# Reading an antibody interface with a single-stranded DNA-binding protein

The starting design is an antibody Fv that sits across the strands and loops of a plasmid-derived single-stranded DNA-binding protein from Alphaproteobacteria. All structures and outcomes here are computed, and none is confirmed by experiment.

Target sequence: MRSVNRHTLLGHVGNIIPFENVLKVNIATNREWQADGERKSATDWVQVTILDKKQAEWIEEHVGQGDLVYVESRISNSSYERDGERVYATDVIAQLFNLVSKKVA

Starting design: VH: QVQLVQSGAEVKKPGASVKVSCKASGYTPDLAFDHWVRQAPGQGLEWMGRILPYDGRTKYAPRLQDRVTMTRDTSTSTVYMELSSLRSEDTAVYYCARSLISAGEPMGYWGQGTTVTVSS VL: DVVMTQSPLSLPVTLGQPASISCKSSQSFKKKFSKNLFNWFQQRPGQSPRRLIYEASKRSSGVPDRFSGSGSGTDFTLKISRVEAEDVGVYYCMQTLGSLSTFGQGTRLEIK

Modelled complex:
């Protein structure tokens, strides 16, 4: 039996944070809903980790803040110690990262 | 708690190879870089290369790339650095250091160092 | 190739006085993220190196607040507001431009 671990985003790039030769890309997505007869909205931020060197280099060269991107990723948990405490993190690891459109200047 | 424990001191002759191990505990290794850094007696730190244990990708310092090989064994959370064609100027303390990608913390954990002496 | 140049290379300091170490990169770091790529390490006599500062100005866990880092572009500084005896050692800047990492040549801090 084959497992599935897939997360997808269509959203706008916030900042791009290099870490050694990988990138962390913060992506904003918007959601809207109705509550008490009013339209409500919120922005969800997801940090995506780009492990693939070629993909990271391409993103640094061609992708900027405000660009619309489509991402497929896998989700994985990790942990480490900081100040004697176990810290847990959720990692969103890109498998596909496509530039959909550039921000209009 | 993350600990990096390295293999013991080695004495080698010129032309031989050395393989130093670095075993990690206390952190799952999916998103880490493991670096190797050496320090000749009385000298500064020299970066040798890094490995991503997740898939074994490596990058080596250009000065060493013809002689250095880094590998890993994910089942034992161990990385290895092998340096071939040893010369007397390779006498140094060899350190492993770990960058935690998920924490955004470069080279925050260091092994105790492994002394390699190359003498005829 | 990126060269990291530290000054001074030798830094005798009186206990309780401030110390300042400069590090200059031969290249401006790619894009506008120079701070994210810049780090400081301390090596006390007989010990493994220890990270003090990452992202140019963030202190590592357990590092006293008398240590501070600053800078951007090609110029970075490590400051110790009041030097203590335990601060003796060699200090290295490091950068991770692209897939390569480079250390400065080191600054030996000594109590005079």
């Amino acid at each position: 039996m084959r497992s599935v671990n897939r997360h997808t985003l269509l959203g706008h790039v916030g900042n791009i944070i290099p870490f050694e030769n990988v990138l962390k890309v913060n992506i904003a997505t918007n959601r809207e809903w109705q509550a008490d007869g009013e339209r409500k909205s919120a922005t969800d931020w997801v940090q995506v980790t780009i492990l693939d060197k070629k993909q990271a280099e391409w993103i640094e060269e061609h992708v900027g803040q405000g660009d619309l991107v489509y991402v497929e990723s896998r989700i994985s948990n990790s942990s480490y110690e900081r100040d004697g405490e176990r810290v847990y993190a959720t990692d969103v690891i890109a498998q596909l990262f496509n530039l959909v459109s550039k921000k209009v200047a | 708690q993350v600990q990096l424990v390295q293999s013991g001191a080695e004495v080698k002759k010129p032309g031989a190879s050395v393989k130093v191990s670095c075993k990690a505990s206390g952190y799952t290794p999916d998103l880490a870089f493991d670096h190797w850094v050496r320090q000749a007696p009385g000298q500064g730190l020299e970066w040798m290369g890094r490995i991503l244990p997740y898939d074994g990708r490596t990058k080596y310092a250009p000065r060493l790339q013809d002689r250095v090989t880094m590998t890993r064994d994910t089942s034992t959370s161990t990385v290895y650095m092998e340096l071939s064609s040893l010369r007397s100027e390779d006498t140094a303390v060899y350190y492993c250091a770990r960058s935690l990608i998920s924490a955004g913390e470069p080279m925050g954990y260091w092994g105790q160092g492994t002394t390699v002496t190359v003498s005829s | 190739d990126v060269v990291m140049t530290q000054s001074p290379l030798s830094l005798p300091v009186t206990l309780g006085q401030p110390a300042s170490i400069s590090c200059k990169s031969s290249q401006s770091f790619k894009k506008k993220f120079s701070k994210n790529l810049f780090n400081w390490f301390q090596q006390r006599p007989g010990q493994s190196p220890r990270r003090l500062i990452y992202e140019a100005s963030k202190r590592s866990s357990g590092v006293p607040d008398r240590f501070s880092g600053s800078g951007s572009g090609t110029d970075f500084t490590l400051k110790i507001s009041r030097v203590e005896a335990e601060d003796v050692g060699v200090y290295y800047c490091m950068q991770t431009l692209g897939s390569l990492s480079t250390f400065g040549q080191g600054t030996r801090l000594e109590i005079k």

Antibody residues carry H: or L: for the heavy or light chain, and target residues have no prefix. Numbering is sequential along each chain.

CDR-H1 covers Leu51, Ile93 and the strand from Ser78 to Tyr80. CDR-H3 gathers around Phe19, Glu20 and Tyr80, while CDR-L1 rests on Pro18. Each trial mutates the reference, the best design so far.

## The heavy-chain loops and the rim at Pro18

H:Ser99 lies against Phe19 and hydrogen-bonds to Glu20, while L:Lys31 touches Glu60. How does H:S99Y/L:K31T fare against the starting reference? It fares far worse in the prediction, and no reliable pose emerges. A tyrosine may be too bulky for the serine's place, though either mutation could contribute.

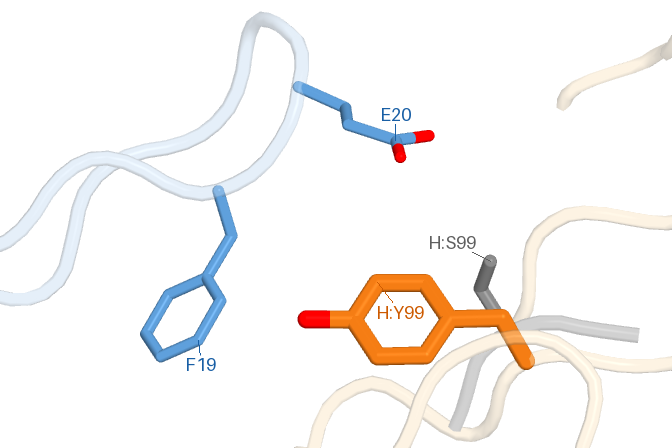
H:S99Y beside Phe19 and Glu20, with the old side chain gray, the new one orange and target residues blue. Only one of the repeated predictions is pictured each time, with dashes for its possible hydrogen bonds; the text counts only contacts that most of the models share.

H:Leu31 nestles against Leu51, Asp91 and Ile93, and H:Arg57 hydrogen-bonds to the Leu51 backbone. Does H:L31D/H:R57S enhance affinity? No, predicted affinity is diminished. The pose is uncertain, but aspartate would plausibly suit neither the hydrophobic neighbors nor the acidic Asp91.

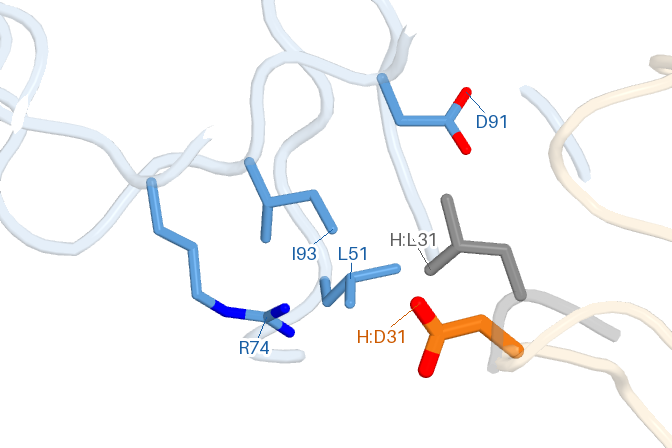
H:L31D with Leu51, Arg74, Asp91 and Ile93.

H:Tyr27 lies along Ser78, Ser79 and Tyr80, and H:Ser102 hydrogen-bonds to Ser78. Would you agree or disagree that H:Y27F/H:S102H makes a better binder? The prediction disagrees: it binds worse. With no dependable pose, the lost hydroxyls and the bulk of histidine are only possible explanations.

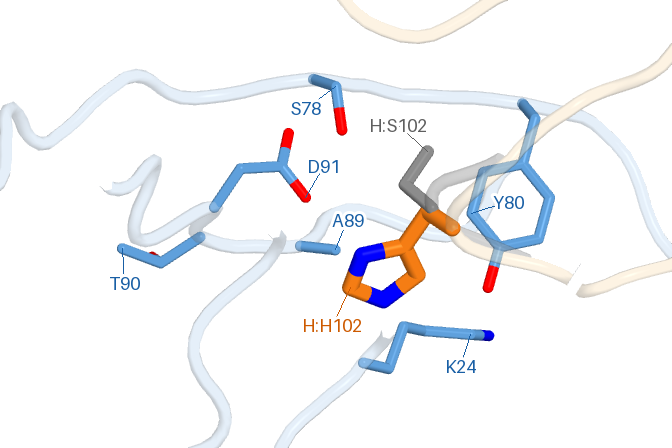
H:S102H with Lys24, Ser78, Tyr80 and Asp91.

H:Phe33 covers Glu20, Asn21 and Val22, H:Arg50 grazes Asn21, and H:Ser99 meets Phe19 and Glu20. How does H:F33P/H:R50S/H:S99E bind? It is predicted to bind far more weakly than the reference and cannot be placed with confidence. Glutamate may repel Glu20, and proline may distort CDR-H1.

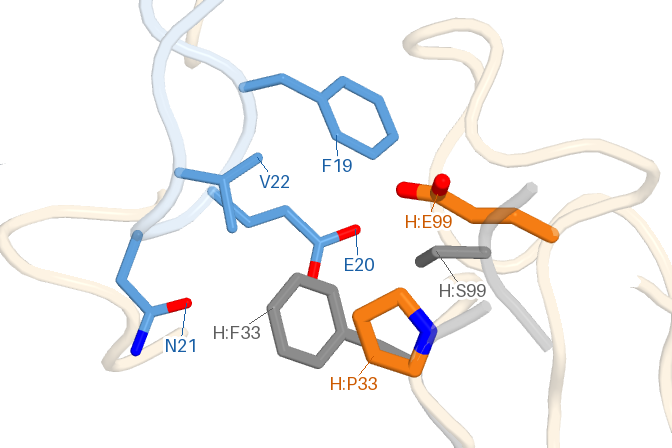
H:F33P/H:S99E laid onto the earlier design's pose, near Phe19, Glu20, Asn21 and Val22.

H:Phe33 still spans Glu20 to Val22, and L:Asn36 touches Pro18. Does H:F33I/L:N36Y bring about stronger binding? Yes, stronger binding is predicted, and this variant becomes the reference.

H:Ile33 keeps only Glu20, but L:Tyr36 reaches Ile17 as well as Pro18. Elsewhere, L:Phe33 gains Glu60 and H:Tyr27 leaves Ser78. An aromatic ring covering the nonpolar rim is a plausible source of the gain, although the mutations are not tested separately.

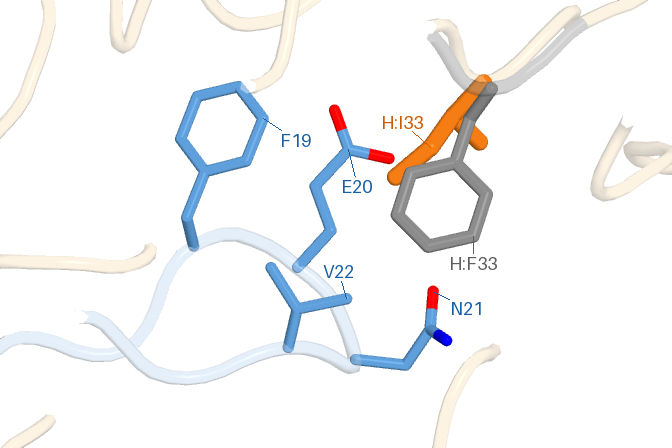
H:F33I with Phe19, Glu20, Asn21 and Val22.

## CDR-H3 beside Ser78 and Tyr80

In this reference, H:Ser102 bonds to Ser78, and H:Glu105 only brushes Phe19, Tyr80 and Arg82. Does H:S102Y/H:E105I weaken the interaction? Yes, it greatly weakens the modelled interaction, leaving no trustworthy pose. Tyrosine may crowd the serine's site, and isoleucine gives up a negative charge near Arg82.

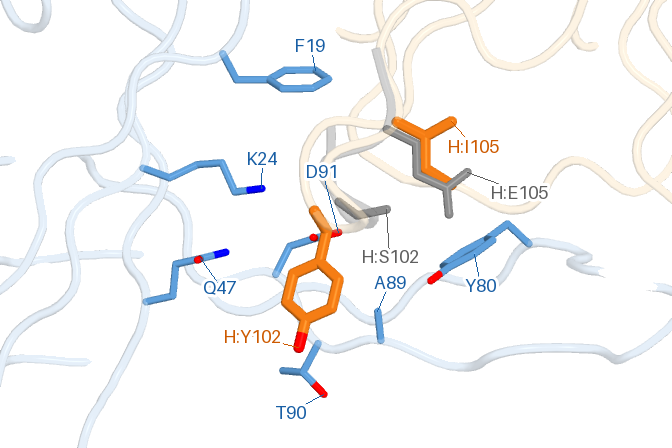
H:S102Y/H:E105I with Phe19, Lys24, Tyr80, Ala89 and Asp91.

Next to H:Ser102 and its bond to Ser78, H:Ala103 rests on Tyr80. How does H:S102K/H:A103L fare against the reference? It is predicted to fare worse.

H:Lys102 touches Ala89, hydrogen-bonds to the Thr90 backbone and uses its own backbone to bond to Lys24. H:Leu103 reaches Tyr80 and Arg82. The Ser78 bond is gone, however, and the new contacts may not repay that loss and the cost of immobilizing a long side chain.

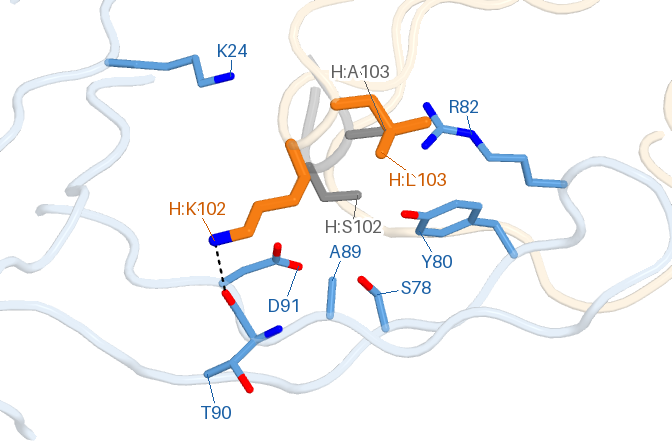
H:S102K/H:A103L with Lys24, Ser78, Tyr80, Arg82, Ala89 and Thr90.

## CDR-H1 along the target's strands

H:Pro29 has no lasting contact with the target, and H:Ile33 touches Glu20. Does H:P29G/H:I33F show enhanced affinity? Yes, computed affinity is enhanced, and both mutations enter the reference.

H:Gly29 merely skims Asn77 and Ser78, and H:Phe33 adds Val22. Around them, H:Thr28 forms a backbone-to-backbone hydrogen bond with Ser79, H:Asp30 makes a salt bridge with Arg74, and H:Tyr27 regains Ser78. Replacing rigid proline may let the loop settle against the strand, outweighing contacts lost at Leu51, Glu81 and Asp83.

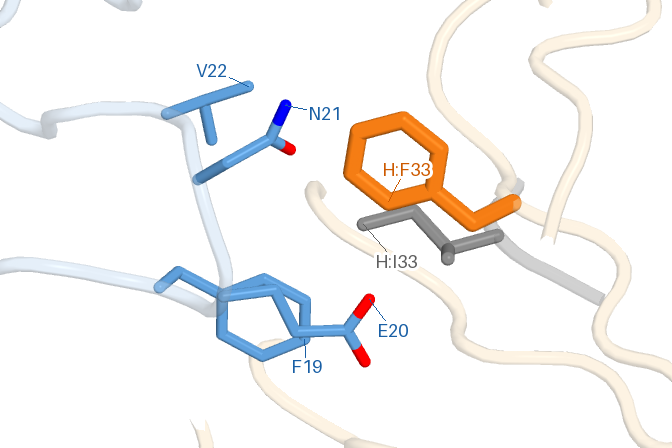
H:I33F with Phe19, Glu20, Asn21 and Val22.

H:Leu31 now touches Thr49 along with Leu51, Asp91 and Ile93, and H:Ala103 remains on Tyr80. Would you agree that H:L31T/H:A103V is a better binder? The prediction says otherwise: it binds worse.

H:Thr31 gains a hydrogen bond to Asp91 but no longer reaches Thr49, while H:Val103 stays on Tyr80. H:Phe33 also loses Glu20, and H:Tyr54 its bond to Arg74. A polar contact seems a poor exchange for leucine's nonpolar bulk.

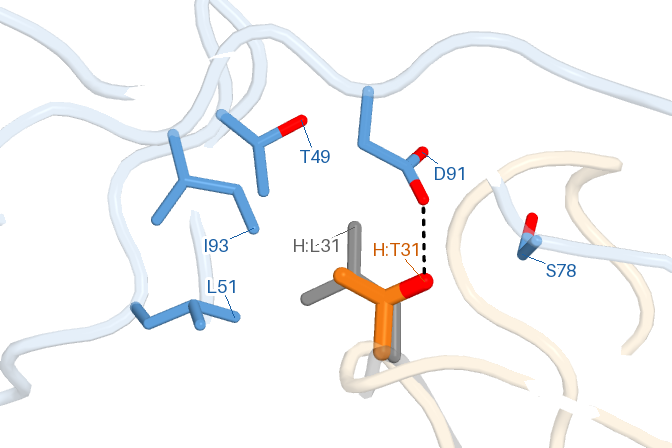
H:L31T with Thr49, Leu51, Asp91 and Ile93.

H:Thr28 pairs with the Ser79 backbone, H:Leu31 fills the patch around Leu51 and Ile93, and H:Ser102 bonds to Ser78. How does H:T28A/H:L31S/H:S102Y bind? It is expected to bind far more weakly than the reference.

H:Ala28 preserves the backbone bond. H:Ser31 offers only a hydrogen bond to Asp91, and H:Tyr102 trades Ser78 for contact with Ala89. These last two mutations are the likelier causes, since each removes an existing interaction.

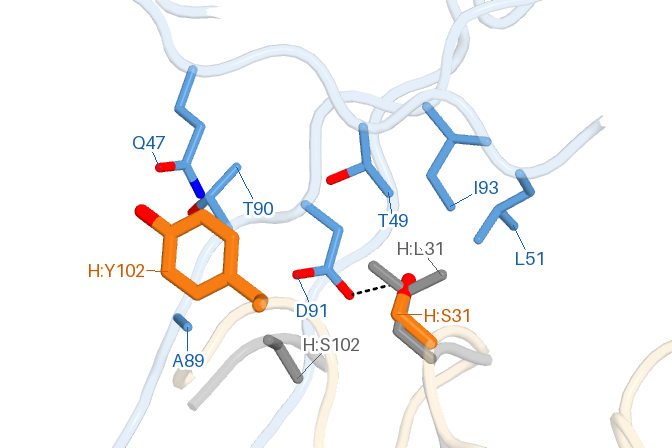
H:L31S/H:S102Y with Thr49, Leu51, Ala89, Asp91 and Ile93.

H:Asp30 forms a salt bridge with Arg74, while L:Phe29 makes no consistent target contact. Does H:D30E/L:F29Y bring about stronger binding? Yes, modelled binding strengthens, and the variant takes over as the reference.

The longer H:Glu30 keeps the salt bridge and reaches Ile93, although H:Tyr54 loses hold of Arg74. The new hydroxyl of L:Tyr29 bonds to Glu60 on a target helix. Either small extension could account for the gain.

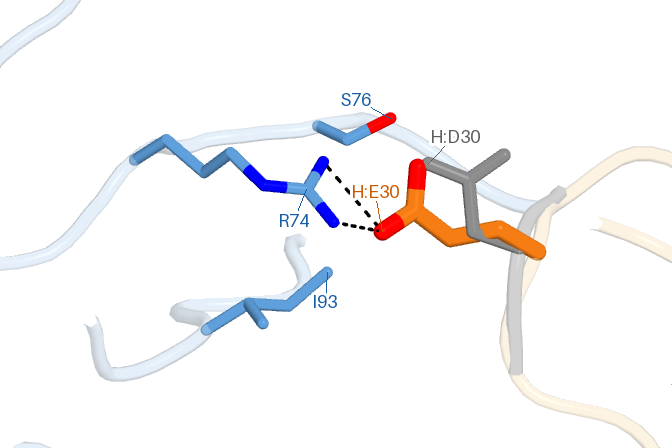
H:D30E with Arg74, Ser76 and Ile93.

## CDR-H2, CDR-L1 and the helical edge

H:Phe33 touches Glu20 and Val22, H:Pro53 has no stable contact, and H:Arg57 bonds to the Leu51 backbone. Does H:F33I/H:P53L/H:R57D weaken the interaction? No, the predicted interaction tightens, and all three mutations pass into the reference.

H:Ile33 retains only Glu20, and H:Leu53 finds no steady partner. H:Asp57 makes a salt bridge with Lys53, and H:Lys59 no longer sits close to that like charge. Better charge matching is the most evident explanation, though the trial does not isolate it.

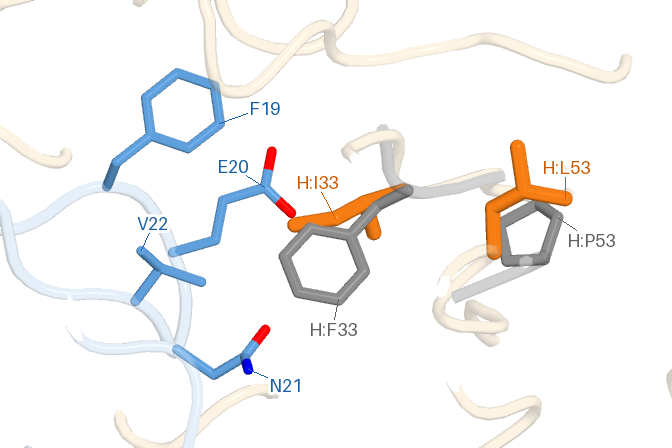
H:F33I/H:P53L with Phe19, Glu20, Asn21 and Val22.

H:Gly104 grazes Phe19 and Lys24, L:Phe33 lies on Ile16, Pro18 and Glu60, and L:Gly98 has no regular partner. How does H:G104N/L:F33Y/L:G98K fare? It fares about equally in the prediction, so the reference stays.

H:Asn104 settles against Phe19, L:Tyr33 keeps the same neighbors, and L:Lys98 remains unengaged. These positions appear to tolerate the changes without a net benefit.

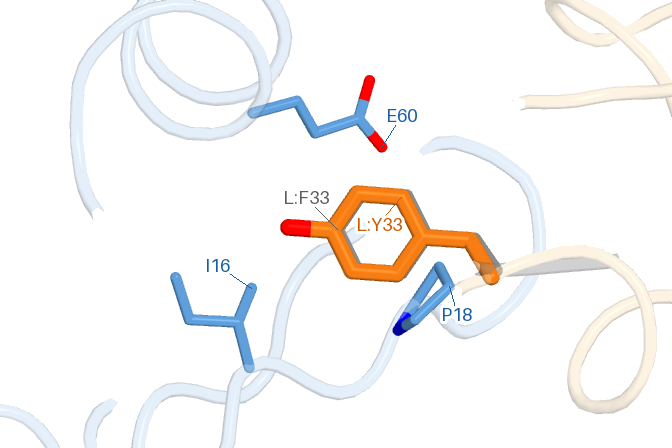
L:F33Y with Ile16, Pro18 and Glu60.

H:Tyr54 hydrogen-bonds to Asn21 and leans on Leu51, while L:Tyr29 bonds to Glu60. Would you agree or disagree that H:Y54I/L:Y29F binds better? The prediction disagrees: it binds worse.

H:Ile54 keeps Leu51 but loses the Asn21 bond, and L:Phe29 lets go of Glu60. H:Arg50 also comes close to the positive Lys53. The result suggests that at least one of the tyrosine hydroxyls matters.

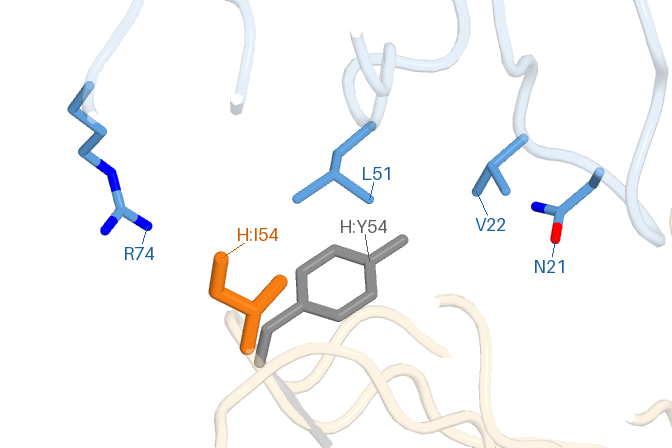
H:Y54I with Asn21, Val22, Leu51 and Arg74.

## The strands bearing Tyr80 and Phe19

H:Tyr27 lies on Ser78 and Tyr80, H:Thr28 pairs with the Ser79 backbone, and H:Gly29 skims Ser78. Does H:Y27L/H:T28H/H:G29M produce stronger binding? No, predicted binding weakens.

H:His28 touches Ser78, but neither H:Leu27 nor H:Met29 holds a contact. The backbone pairings with Ser79 and between H:Gly26 and Glu81 disappear. The loop probably loses its fit along the strand, and gains elsewhere at Glu81 and Arg82 do not appear to compensate.

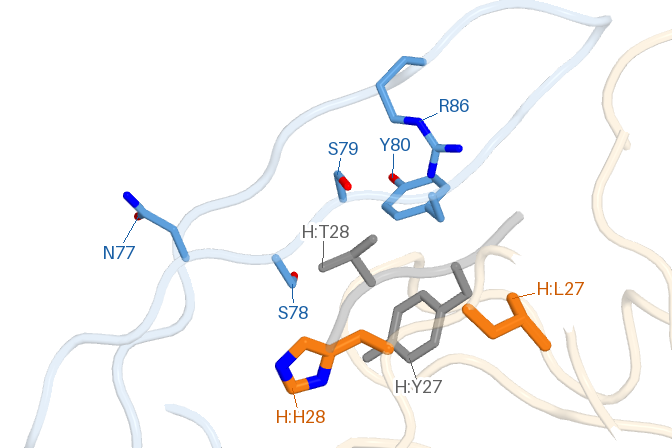
H:Y27L/H:T28H with Asn77, Ser78, Ser79 and Tyr80.

H:Ile33 touches Glu20, H:Glu105 now forms a salt bridge with Arg82, and L:Tyr36 covers Ile17 and Pro18. Does H:I33F/H:E105D/L:Y36N weaken the interaction? Yes, it weakens the computed interaction.

H:Phe33 adds Phe19 and Val22, but the shorter H:Asp105 misses Arg82. L:Asn36 gives up Ile17, and L:Phe33 loses Glu60. Since both residues at H:33 occur in improved variants, the lost salt bridge and rim contacts are the likelier causes.

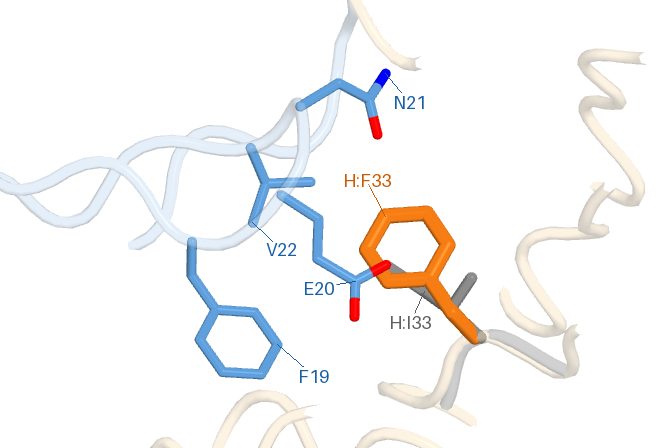
H:I33F with Phe19, Glu20, Asn21 and Val22.

## The whole interface

The best design is the reference established by H:F33I/H:P53L/H:R57D. It differs from the start by H:P29G/H:D30E/H:F33I/H:P53L/H:R57D/L:F29Y/L:N36Y and is predicted to bind far better, with a confidently modelled interface.

Final design: VH: QVQLVQSGAEVKKPGASVKVSCKASGYTGELAIDHWVRQAPGQGLEWMGRILLYDGDTKYAPRLQDRVTMTRDTSTSTVYMELSSLRSEDTAVYYCARSLISAGEPMGYWGQGTTVTVSS VL: DVVMTQSPLSLPVTLGQPASISCKSSQSYKKKFSKYLFNWFQQRPGQSPRRLIYEASKRSSGVPDRFSGSGSGTDFTLKISRVEAEDVGVYYCMQTLGSLSTFGQGTRLEIK

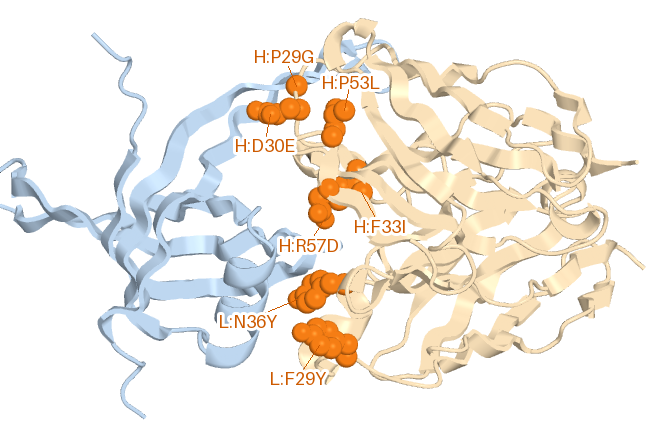
The final complex, with the target pale blue, the binder pale orange and side chains that differ from the start as orange spheres.

Every trial combines mutations, so preferences at single positions are inferences. At the center, the predictions favor hydrophobic H:Leu31 against Leu51 and Ile93, with small hydrogen-bonding serines at H:99 and H:102. Along the Ser78 strand they favor aromatic H:Tyr27 and flexible H:Gly29, which appear to support backbone pairing. H:33 accepts isoleucine or phenylalanine.

Around the edge, they favor acids that reach the target's basic residues: H:Glu30 for Arg74, H:Asp57 for Lys53 and H:Glu105 for Arg82. Aromatic rings at L:33 and L:36 suit the Pro18 rim, and tyrosines at H:54 and L:29 supply hydrogen bonds to Asn21 and Glu60. The predictions discourage bulky replacements for the central serines, short polar side chains at H:31, and mutations that pull CDR-H1 off its partner strand.